# Shaping a nanobody against an EF1B exchange domain

The target is a protein from Rotaria containing the guanine nucleotide exchange domain of translation elongation factor EF1B, subunit beta/delta.

Target sequence: MADNTSSVQSPAASSPGSAAVDKSIIVFDIKPWDLETDMQELEKNIRSIETDGLIWGASQLVPVAYGVQKLQISCVIEDDKVGVDFLEEHIMEFENDVQSVDIVSFQKI

The site combines strand residues, including Asp29, Lys31, Val64, Ala65, Val68, Lys70 and Gln99, with two loops. One carries Trp33, Asp34, Leu35 and Glu36, and the other presents Tyr66.

The binder is a nanobody of 115 residues, numbered sequentially rather than by an antibody scheme.

Starting sequence: QLQLVESGGGLVQAGGSMRLSCAASRNVILPVMGWHRQAPGKQRELVAKISRHRPDYADSVKGRFTISRDNTKNTVYLQMNSLKVEDTAVYYCAALRLLRERLYWGQGTQVTVSS

Predicted structure:
């Protein structure tokens, strides 16, 4: 999660003269163990993960097969404050519900 | 690659019983496994599926068929009792592999129920 100070910086919103904060958008696929997983409750648990520089975004339940769905959820992170490994580790701590987490996309914004 | 290998099919008289087995060739996590069947001229239909713990059955086989699995061997079983001529079909094992987000299929095993 290197500081990306290149020309692709977002405009500063409220601080005159300050450098733009480097941010990225990440989309995760979160896959349950089986059909018994309550996917709405799982999403609530994922969204309860809070740390400075993290904002959860839109989500959807995507059918896979055999009635199993995955949770596809986005977030915006401040690159200097939030590591992808931190998010993956905390998502995986819901070990009774989460079988795996995968990064679908990871884009600087 | 993941392969599913069925066994146990054959010829049986109506009212009889038969047990199908299906083993995965790799020790990977398969959250749901199941059995489908396809009679001549008909579309493939779900017979039963089982998550790690909970079975689910088509209405046409409830009370007669039992699905179970041995998670340590990635093997799924279908015990078929009170067989009827209309149960005659090719039975296919299937398993969901979430890494690939798709079902994997066996080659099929013929079950023929004679009157």
């Amino acid at each position: 999660m290197a500081d990306n100070t290149s020309s692709v910086q977002s405009p500063a919103a409220s601080s005159p003269g300050s450098a733009a904060v480097d941010k990225s958008i990440i989309v995760f696929d979160i896959k349950p163990w089986d059909l018994e997983t309550d996917m709405q409750e799982l999403e609530k648990n994922i969204r309860s993960i809070e740390t400075d520089g993290l904002i959860w975004g839109a989500s959807q339940l995507v059918p896979v097969a055999y009635g199993v769905q995955k949770l596809q959820i986005s977030c915006v992170i401040e690159d200097d404050k939030v590591g992808v490994d931190f998010l993956e580790e905390h998502i995986m701590e819901f070990e009774n519900d989460v079988q795996s987490v995968d990064i679908v996309s990871f884009q600087k914004i | 690659q993941l392969q599913l290998v069925e066994s146990g099919g054959g010829l049986v008289q109506a009212g009889g019983s038969m047990r199908l087995s299906c083993a995965a060739s790799r020790n990977v996590i398969l959250p749901v496994m199941g059995w489908h069947r396809q009679a001549p001229g008909k579309q493939r239909e779900l017979v039963a599926k089982i998550s790690r713990h909970r079975p689910d059955y088509a209405d046409s086989v409830k009370g007669r068929f039992t699905i179970s699995r041995d998670n340590t061997k990635n093997t799924v079983y279908l015990q078929m009792n009170s067989l009827k001529v209309e149960d005659t079909a090719v039975y296919y094992c299937a398993a969901l592999r979430l890494l690939r987000e798709r079902l994997y299929w066996g080659q099929g095993t013929q079950v023929t129920v004679s009157s």

Initially, binder Val32, His36, Lys49, Ala94 and Leu103 surround target Tyr66. The binder's CDR2 loop meets target Asp34 and Glu36, while Glu101 in its CDR3 loop forms salt bridges with target Lys31 and Lys70.

Every structure and outcome here comes from a computational model, with nothing measured in a lab. All mutations are in the binder, and each mutant is compared with the baseline, the best design so far.

## Valine 32 to tyrosine, serine 51 to arginine, alanine 95 to histidine

Would Tyr32, Arg51 and His95 be expected to raise or lower binding? Lower it sharply, most likely. Val32 originally rests against target Tyr66, and Ser51 hydrogen bonds to target Glu36. The mutant cannot be placed reliably on the target, perhaps because the larger side chains crowd these contacts.

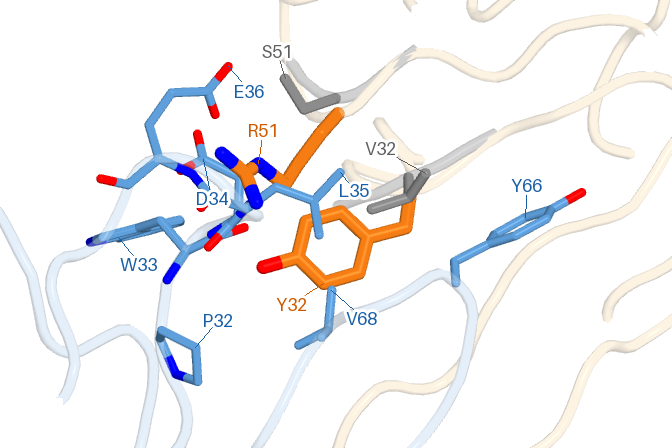
Serine 51 to arginine and valine 32 to tyrosine, overlaid on the baseline pose near target Glu36 and Tyr66, with old side chains gray, new ones orange and target residues blue. The close-ups each come from a single predicted structure, whose polar contacts are dashed; the text goes by what most predictions agree on, which may be fewer bonds.

## Methionine 33 to isoleucine, leucine 103 to valine

What's the verdict on Ile33 with Val103? Neutral: predicted binding is about the same, so the baseline stays. Position 33 has little contact either way, and the shorter Val103 keeps target Tyr66 but lets go of Ala65. Binder Leu96 gains contact with that tyrosine as Lys49 loses it, and binder Leu99 adds a backbone hydrogen bond to target Lys31. The gains and losses may cancel.

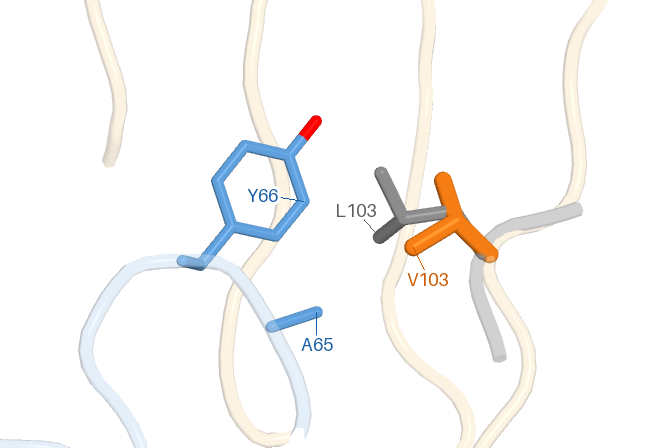
Leucine 103 to valine beside target Ala65 and Tyr66.

## Glycine 34 to arginine, leucine 99 to valine

Would Arg34 with Val99 mature affinity? No, predicted affinity erodes badly. Gly34 only grazes target Tyr66, as Leu99 does target Lys31, yet no dependable complex emerges. Glycine may leave space that the tyrosine needs.

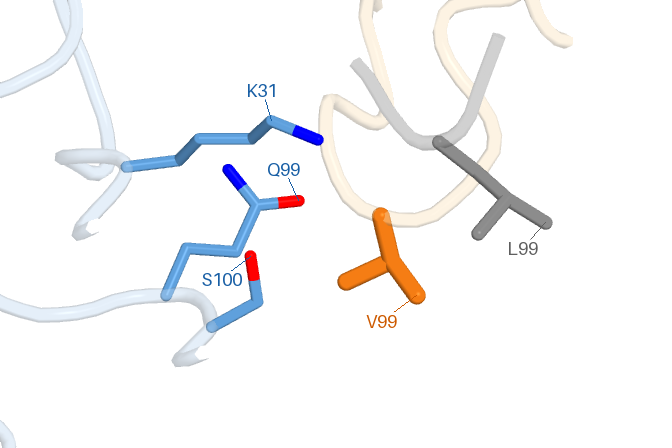
Leucine 99 to valine near target Lys31 and Gln99.

## Lysine 49 to glutamine, leucine 98 to aspartate, leucine 103 to glycine

Where does the Gln49, Asp98 and Gly103 mutant belong: stronger binder, weaker binder or no change? A much weaker binder, by prediction. In the baseline, Lys49 and Leu103 touch target Tyr66, and Leu98 lies against target Lys31 and Val64. The mutant's position is uncertain, plausibly because so much nonpolar surface disappears at once.

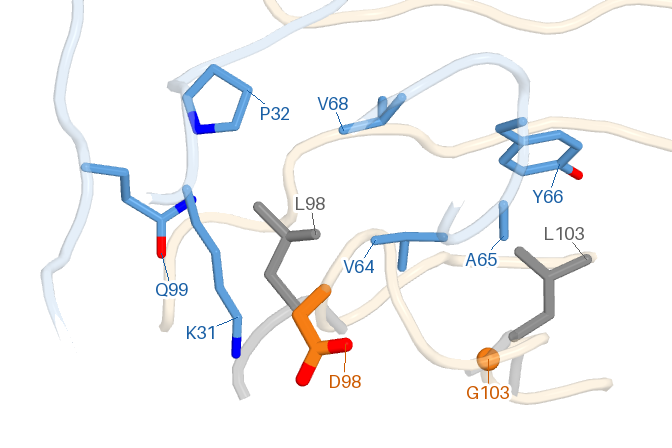
Leucine 98 to aspartate and leucine 103 to glycine, overlaid on the baseline pose near target Lys31, Val64 and Tyr66.

## Valine 32 to tyrosine, lysine 49 to phenylalanine

Does the Tyr32 and Phe49 mutant bind more tightly than the baseline? No, it is predicted to bind far less tightly. Both original residues touch target Tyr66, and their replacements yield no trustworthy pose. Aromatic rings can stack, but there may be too little room here.

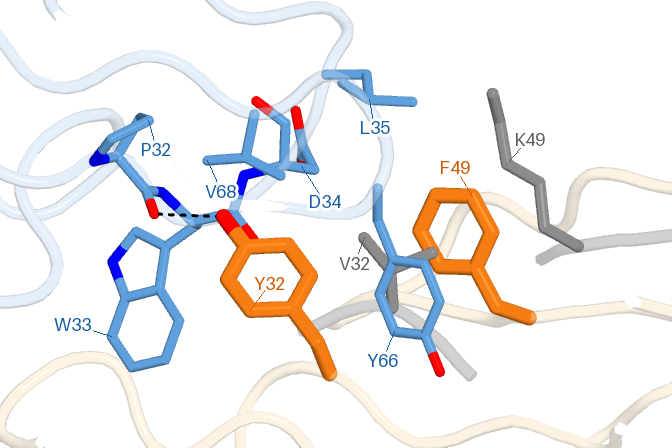
Valine 32 to tyrosine and lysine 49 to phenylalanine near target Tyr66 and Val68.

## Glycine 34 to tyrosine, serine 51 to methionine, alanine 94 to tryptophan

Should Tyr34, Met51 and Trp94 raise or lower binding? A steep fall is expected. Gly34 and Ala94 border target Tyr66, while Ser51 offers target Glu36 a hydroxyl that methionine lacks. With no clear pose to inspect, crowding is only a likely explanation.

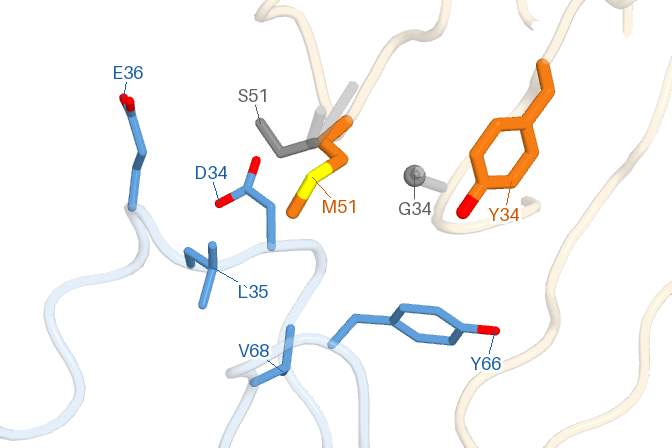
Serine 51 to methionine and glycine 34 to tyrosine near target Glu36 and Tyr66.

## Valine 32 to tyrosine, lysine 49 to leucine, arginine 54 to asparagine, leucine 103 to tryptophan

How do Tyr32, Leu49, Asn54 and Trp103 fare? Unfavorably, with much weaker predicted binding. Three mutations reshape the surroundings of target Tyr66, and the fourth shortens a side chain resting on target Glu36. The model finds no convincing complex, and no single mutation can be blamed.

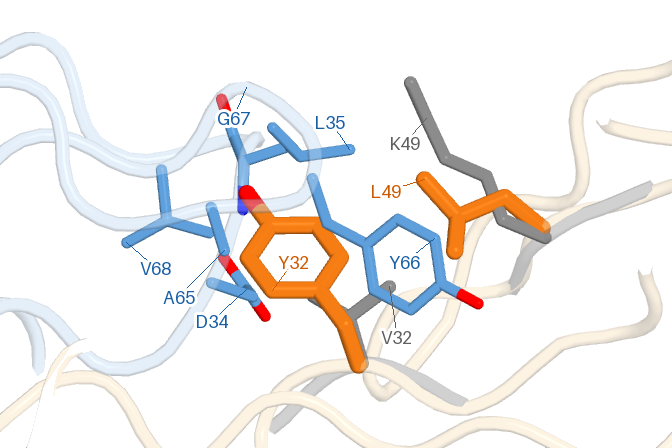
Valine 32 to tyrosine and lysine 49 to leucine, overlaid on the baseline pose near target Tyr66.

## Glycine 34 to leucine, serine 51 to tryptophan

Is Leu34 with Trp51 an affinity-maturing pair? No, computed affinity drops heavily. Bulk replaces the glycine beside target Tyr66 and the serine bonded to target Glu36. Either could obstruct docking, which becomes unreliable.

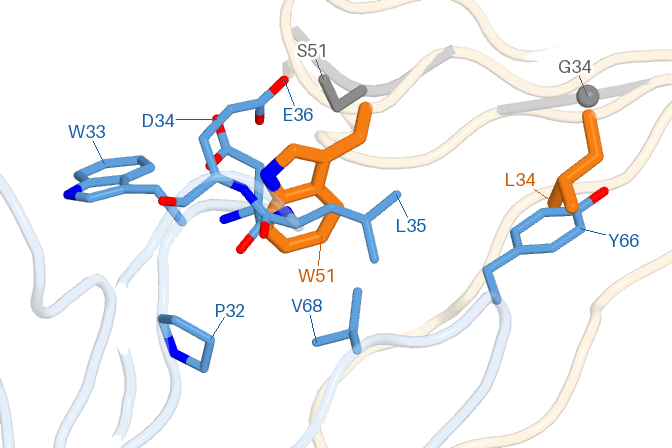
Serine 51 to tryptophan and glycine 34 to leucine, overlaid on the baseline pose near target Glu36 and Tyr66.

## Proline 31 to leucine, leucine 98 to isoleucine

Do Leu31 and Ile98 give a stronger binder, a weaker one or no change? A stronger one, the model predicts, and both enter the baseline. Pro31 merely brushes target Trp33 and Asp34, whereas Leu31 settles against both and reaches target Val68. Ile98 still touches target Lys31 and Val64 but loses the backbone hydrogen bond, and binder Leu103 leaves target Ala65. The added packing may outweigh these losses, though neither mutation is tested alone.

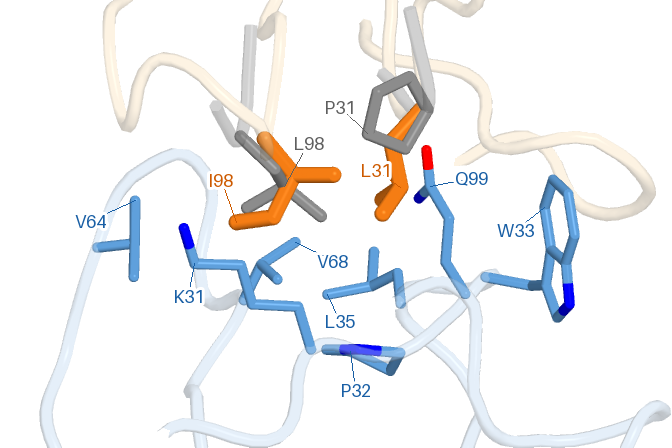
Leucine 98 to isoleucine and proline 31 to leucine near target Lys31, Trp33 and Val68.

## Serine 51 to glycine, histidine 53 to threonine, proline 55 to alanine

Does the Gly51, Thr53 and Ala55 mutant bind more tightly than the baseline? Yes, by prediction, and all three carry forward. Gly51 gives up hydrogen bonds to target Asp34 and Glu36. However, where His53 hardly met the target, Thr53 bonds to that glutamate through both backbone and side chain, which may compensate. Position 55 makes no lasting contact, while binder Leu46, Arg54 and Leu96 gain target Tyr66, Leu35 and Val64, respectively.

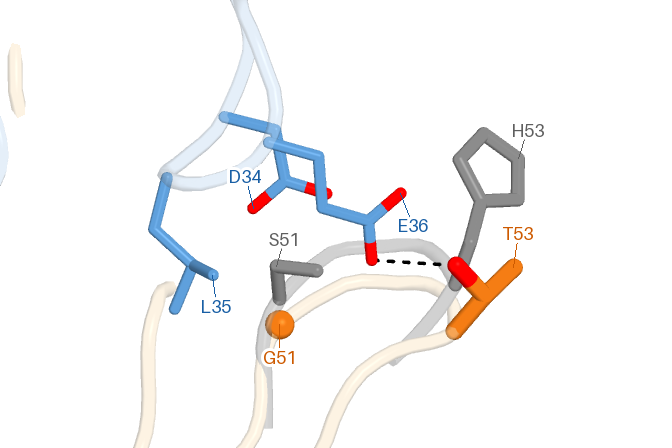
Serine 51 to glycine and histidine 53 to threonine beside target Asp34, Leu35 and Glu36.

## Leucine 30 to serine, valine 32 to leucine, methionine 33 to leucine, glycine 51 to arginine

Would Ser30, Leu32, Leu33 and Arg51 be expected to raise or lower binding? Lower it greatly, most likely. Leu30 covers target Trp33, and Val32 fits against target Leu35 and Tyr66, while the other two make only faint contact. Lost hydrophobic cover or added bulk could explain why no firm pose remains.

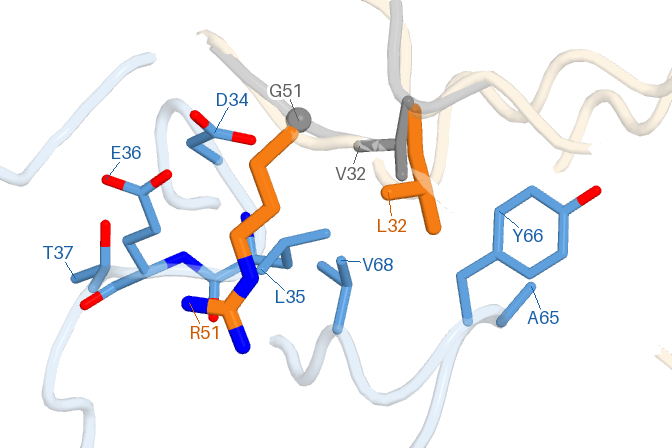
Glycine 51 to arginine and valine 32 to leucine, overlaid on the baseline pose near target Leu35 and Tyr66.

## Isoleucine 50 to tyrosine, aspartate 56 to tyrosine, isoleucine 98 to phenylalanine

What's the verdict on Tyr50, Tyr56 and Phe98? Unfavorable, with far weaker modelled binding. Ile50 and Asp56 only skim target Leu35, but Ile98 nestles among target Lys31, Asp34 and Val68. A rigid ring may fit poorly there, though the mutant's placement is too uncertain to tell.

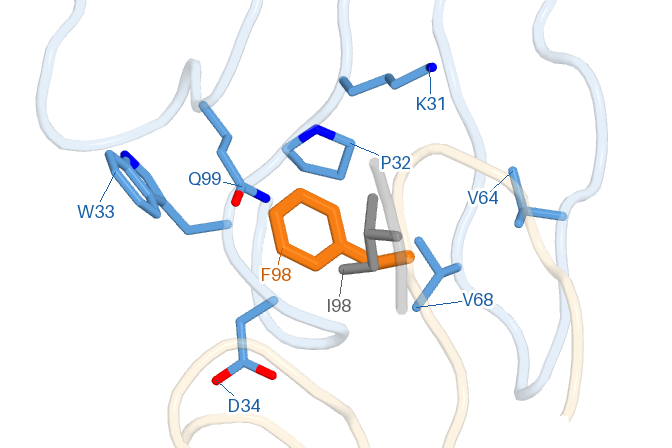
Isoleucine 98 to phenylalanine, overlaid on the baseline pose near target Lys31, Asp34 and Val68.

## Valine 32 to phenylalanine, lysine 49 to leucine, alanine 95 to leucine, leucine 99 to aspartate

Would Phe32, Leu49, Leu95 and Asp99 mature affinity? No, predicted affinity declines. Phe32 adds contacts with target Asp34 and Val68, but Leu49 cannot make lysine's hydrogen bond to the backbone of target Tyr66. Asp99 loses target Gln99, and Leu95 has no stable contact. Despite some gains elsewhere, binder Leu30, Arg54 and Leu96 also lose packing, suggesting that the interface shifts.

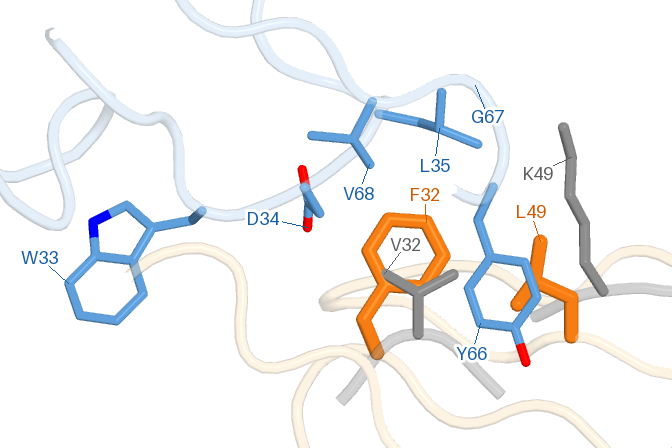
Valine 32 to phenylalanine and lysine 49 to leucine near target Leu35, Tyr66 and Val68.

## Leucine 30 to isoleucine, valine 32 to tyrosine, arginine 52 to lysine

Which bin fits Ile30, Tyr32 and Lys52: stronger, weaker or unchanged? Much weaker, in the model. Leu30 touches target Trp33 and Arg52 forms a salt bridge with target Asp34, but their replacements are conservative. The bulky Tyr32, beside target Tyr66, is the likelier reason the pose becomes doubtful.

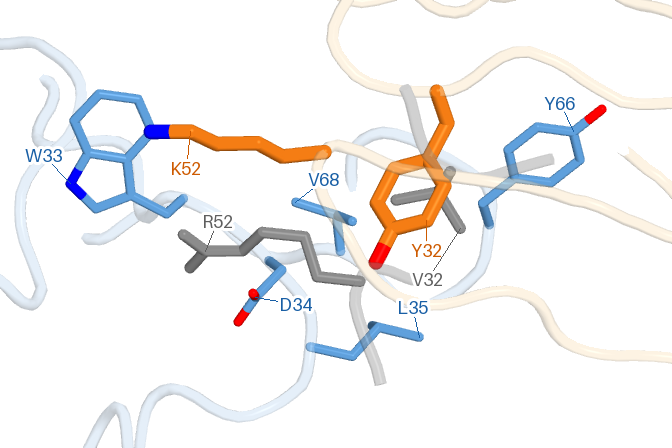
Valine 32 to tyrosine and arginine 52 to lysine near target Asp34 and Tyr66.

## Valine 32 to phenylalanine, arginine 52 to tyrosine, threonine 53 to glutamine, leucine 96 to tryptophan

Do Phe32, Tyr52, Gln53 and Trp96 tighten binding? No, it is predicted to loosen greatly. Tyr52 lacks the charge that pairs with target Asp34, and Gln53 lacks the hydroxyl that bonds to target Glu36. Trp96 may also overfill leucine's place against target Val64, Ala65, Tyr66 and Val68. No credible pose is available to separate these effects.

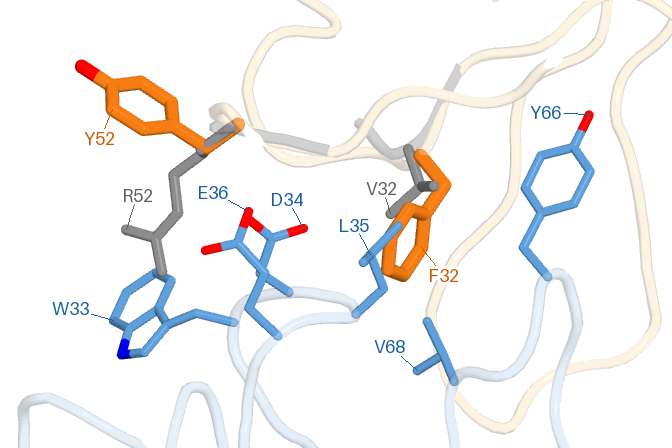
Arginine 52 to tyrosine and valine 32 to phenylalanine, overlaid on the baseline pose near target Asp34 and Tyr66.

## Arginine 52 to phenylalanine, threonine 53 to serine, leucine 96 to phenylalanine, leucine 99 to phenylalanine

Should Phe52, Ser53, Phe96 and Phe99 raise or lower binding? A large drop is expected. Ser53 keeps a hydroxyl, but the charge facing target Asp34 goes, and rings replace leucines lying against target Tyr66 and Gln99. Both charge and shape may account for the unresolved complex.

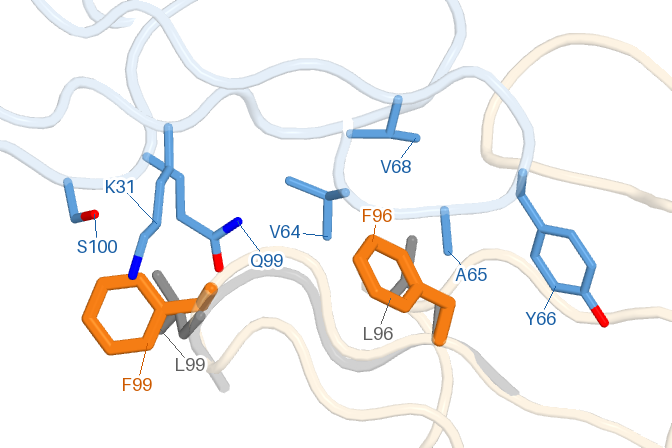
Leucine 96 to phenylalanine and leucine 99 to phenylalanine, overlaid on the baseline pose near target Val64, Tyr66 and Gln99.

## Valine 28 to isoleucine, glycine 51 to serine, arginine 97 to isoleucine, leucine 103 to isoleucine

What's the verdict on Ile28, Ser51, Ile97 and Ile103? Favorable: predicted binding improves, and all four join the baseline. The restored Ser51 touches target Leu35 and hydrogen bonds to target Glu36, now alongside binder Thr53. Ile103 keeps target Ala65 but loses Tyr66. The paired hydroxyls may explain the gain, while contacts reveal nothing about positions 28 and 97, which never steadily engage the target.

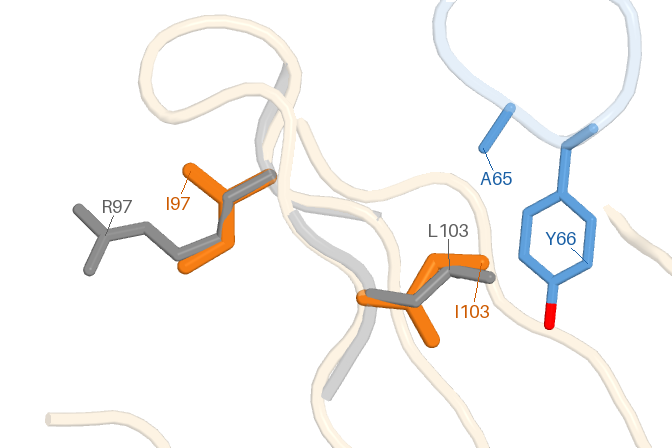
Leucine 103 to isoleucine and arginine 97 to isoleucine, with target Ala65 and Tyr66.

## Serine 51 to phenylalanine, arginine 52 to asparagine, threonine 53 to asparagine

Would Phe51, Asn52 and Asn53 mature affinity? No, computed affinity erodes severely. The mutations remove both hydroxyls bonded to target Glu36 and the charge paired with target Asp34, probably explaining the lack of a secure pose.

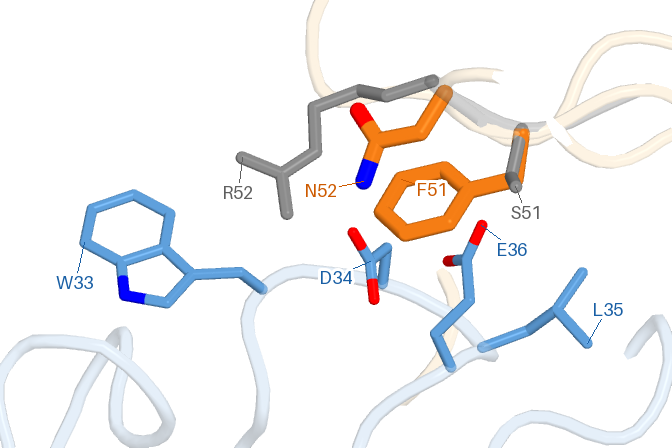
Serine 51 to phenylalanine and arginine 52 to asparagine, overlaid on the baseline pose near target Asp34 and Glu36.

## Glycine 34 to glutamate, arginine 54 to serine, isoleucine 103 to threonine

Do Glu34, Ser54 and Thr103 make a stronger binder, a weaker one or no difference? A far weaker one is predicted. Arg54 lies along target Leu35 and Glu36, and Ile103 touches target Ala65. Smaller polar replacements may lose that packing, while Glu34 could force a charge against target Tyr66. The mutant's own contacts cannot be read reliably.

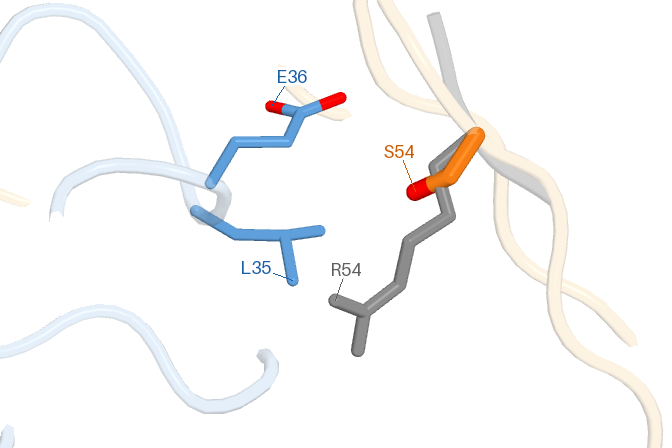
Arginine 54 to serine, overlaid on the baseline pose beside target Leu35 and Glu36.

## The resulting design

The best design is the mutant that introduces Ile28, Ser51, Ile97 and Ile103, and its predicted binding far exceeds the start's. It also inherits Leu31, Thr53, Ala55 and Ile98, while position 51 is back to its original serine.

Final sequence: QLQLVESGGGLVQAGGSMRLSCAASRNIILLVMGWHRQAPGKQRELVAKISRTRADYADSVKGRFTISRDNTKNTVYLQMNSLKVEDTAVYYCAALIILRERIYWGQGTQVTVSS

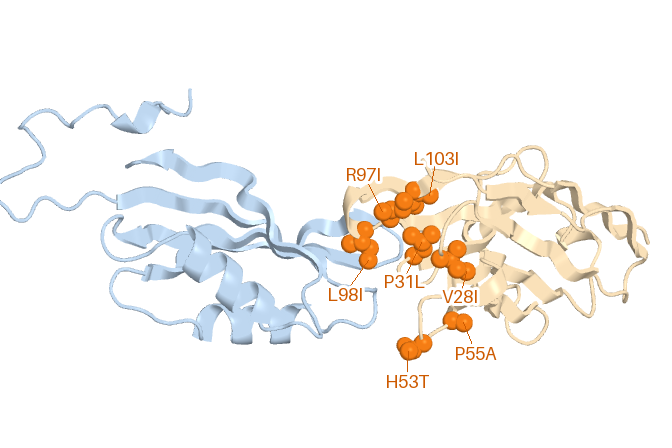
The whole final complex, with the target pale blue, the binder pale orange and side chains that differ from the start as orange spheres.

## What this target wants

The predictions favor a close fit around target Tyr66, built from a compact Val32, an aliphatic Leu96, and hydrogen bonds from His36 and Lys49. Further aliphatic residues surround this center: binder Leu30, Ile98, Leu99 and Ile103 meet target Trp33, Val68, Gln99 and Ala65, respectively.

At the target's acidic loop, they favor small hydroxyl side chains and positive charge. Binder Ser51, Thr53 and Arg54 hold target Glu36, while binder Arg52 pairs with target Asp34. Binder Glu101 complements target Lys31 and Lys70 despite the nearby target Asp29, though, like His36, it is never varied.

The predictions disfavor mutants that enlarge binder Val32 or Gly34, put bulk at position 51, place aromatic rings at 96 or 98, or replace Lys49 or Arg52. Because mutations always come in groups, these are inferred patterns. Together they suggest leaving room for the target's tyrosine, preserving the polar contacts with its acidic loop, and refining the packing with modest aliphatic changes.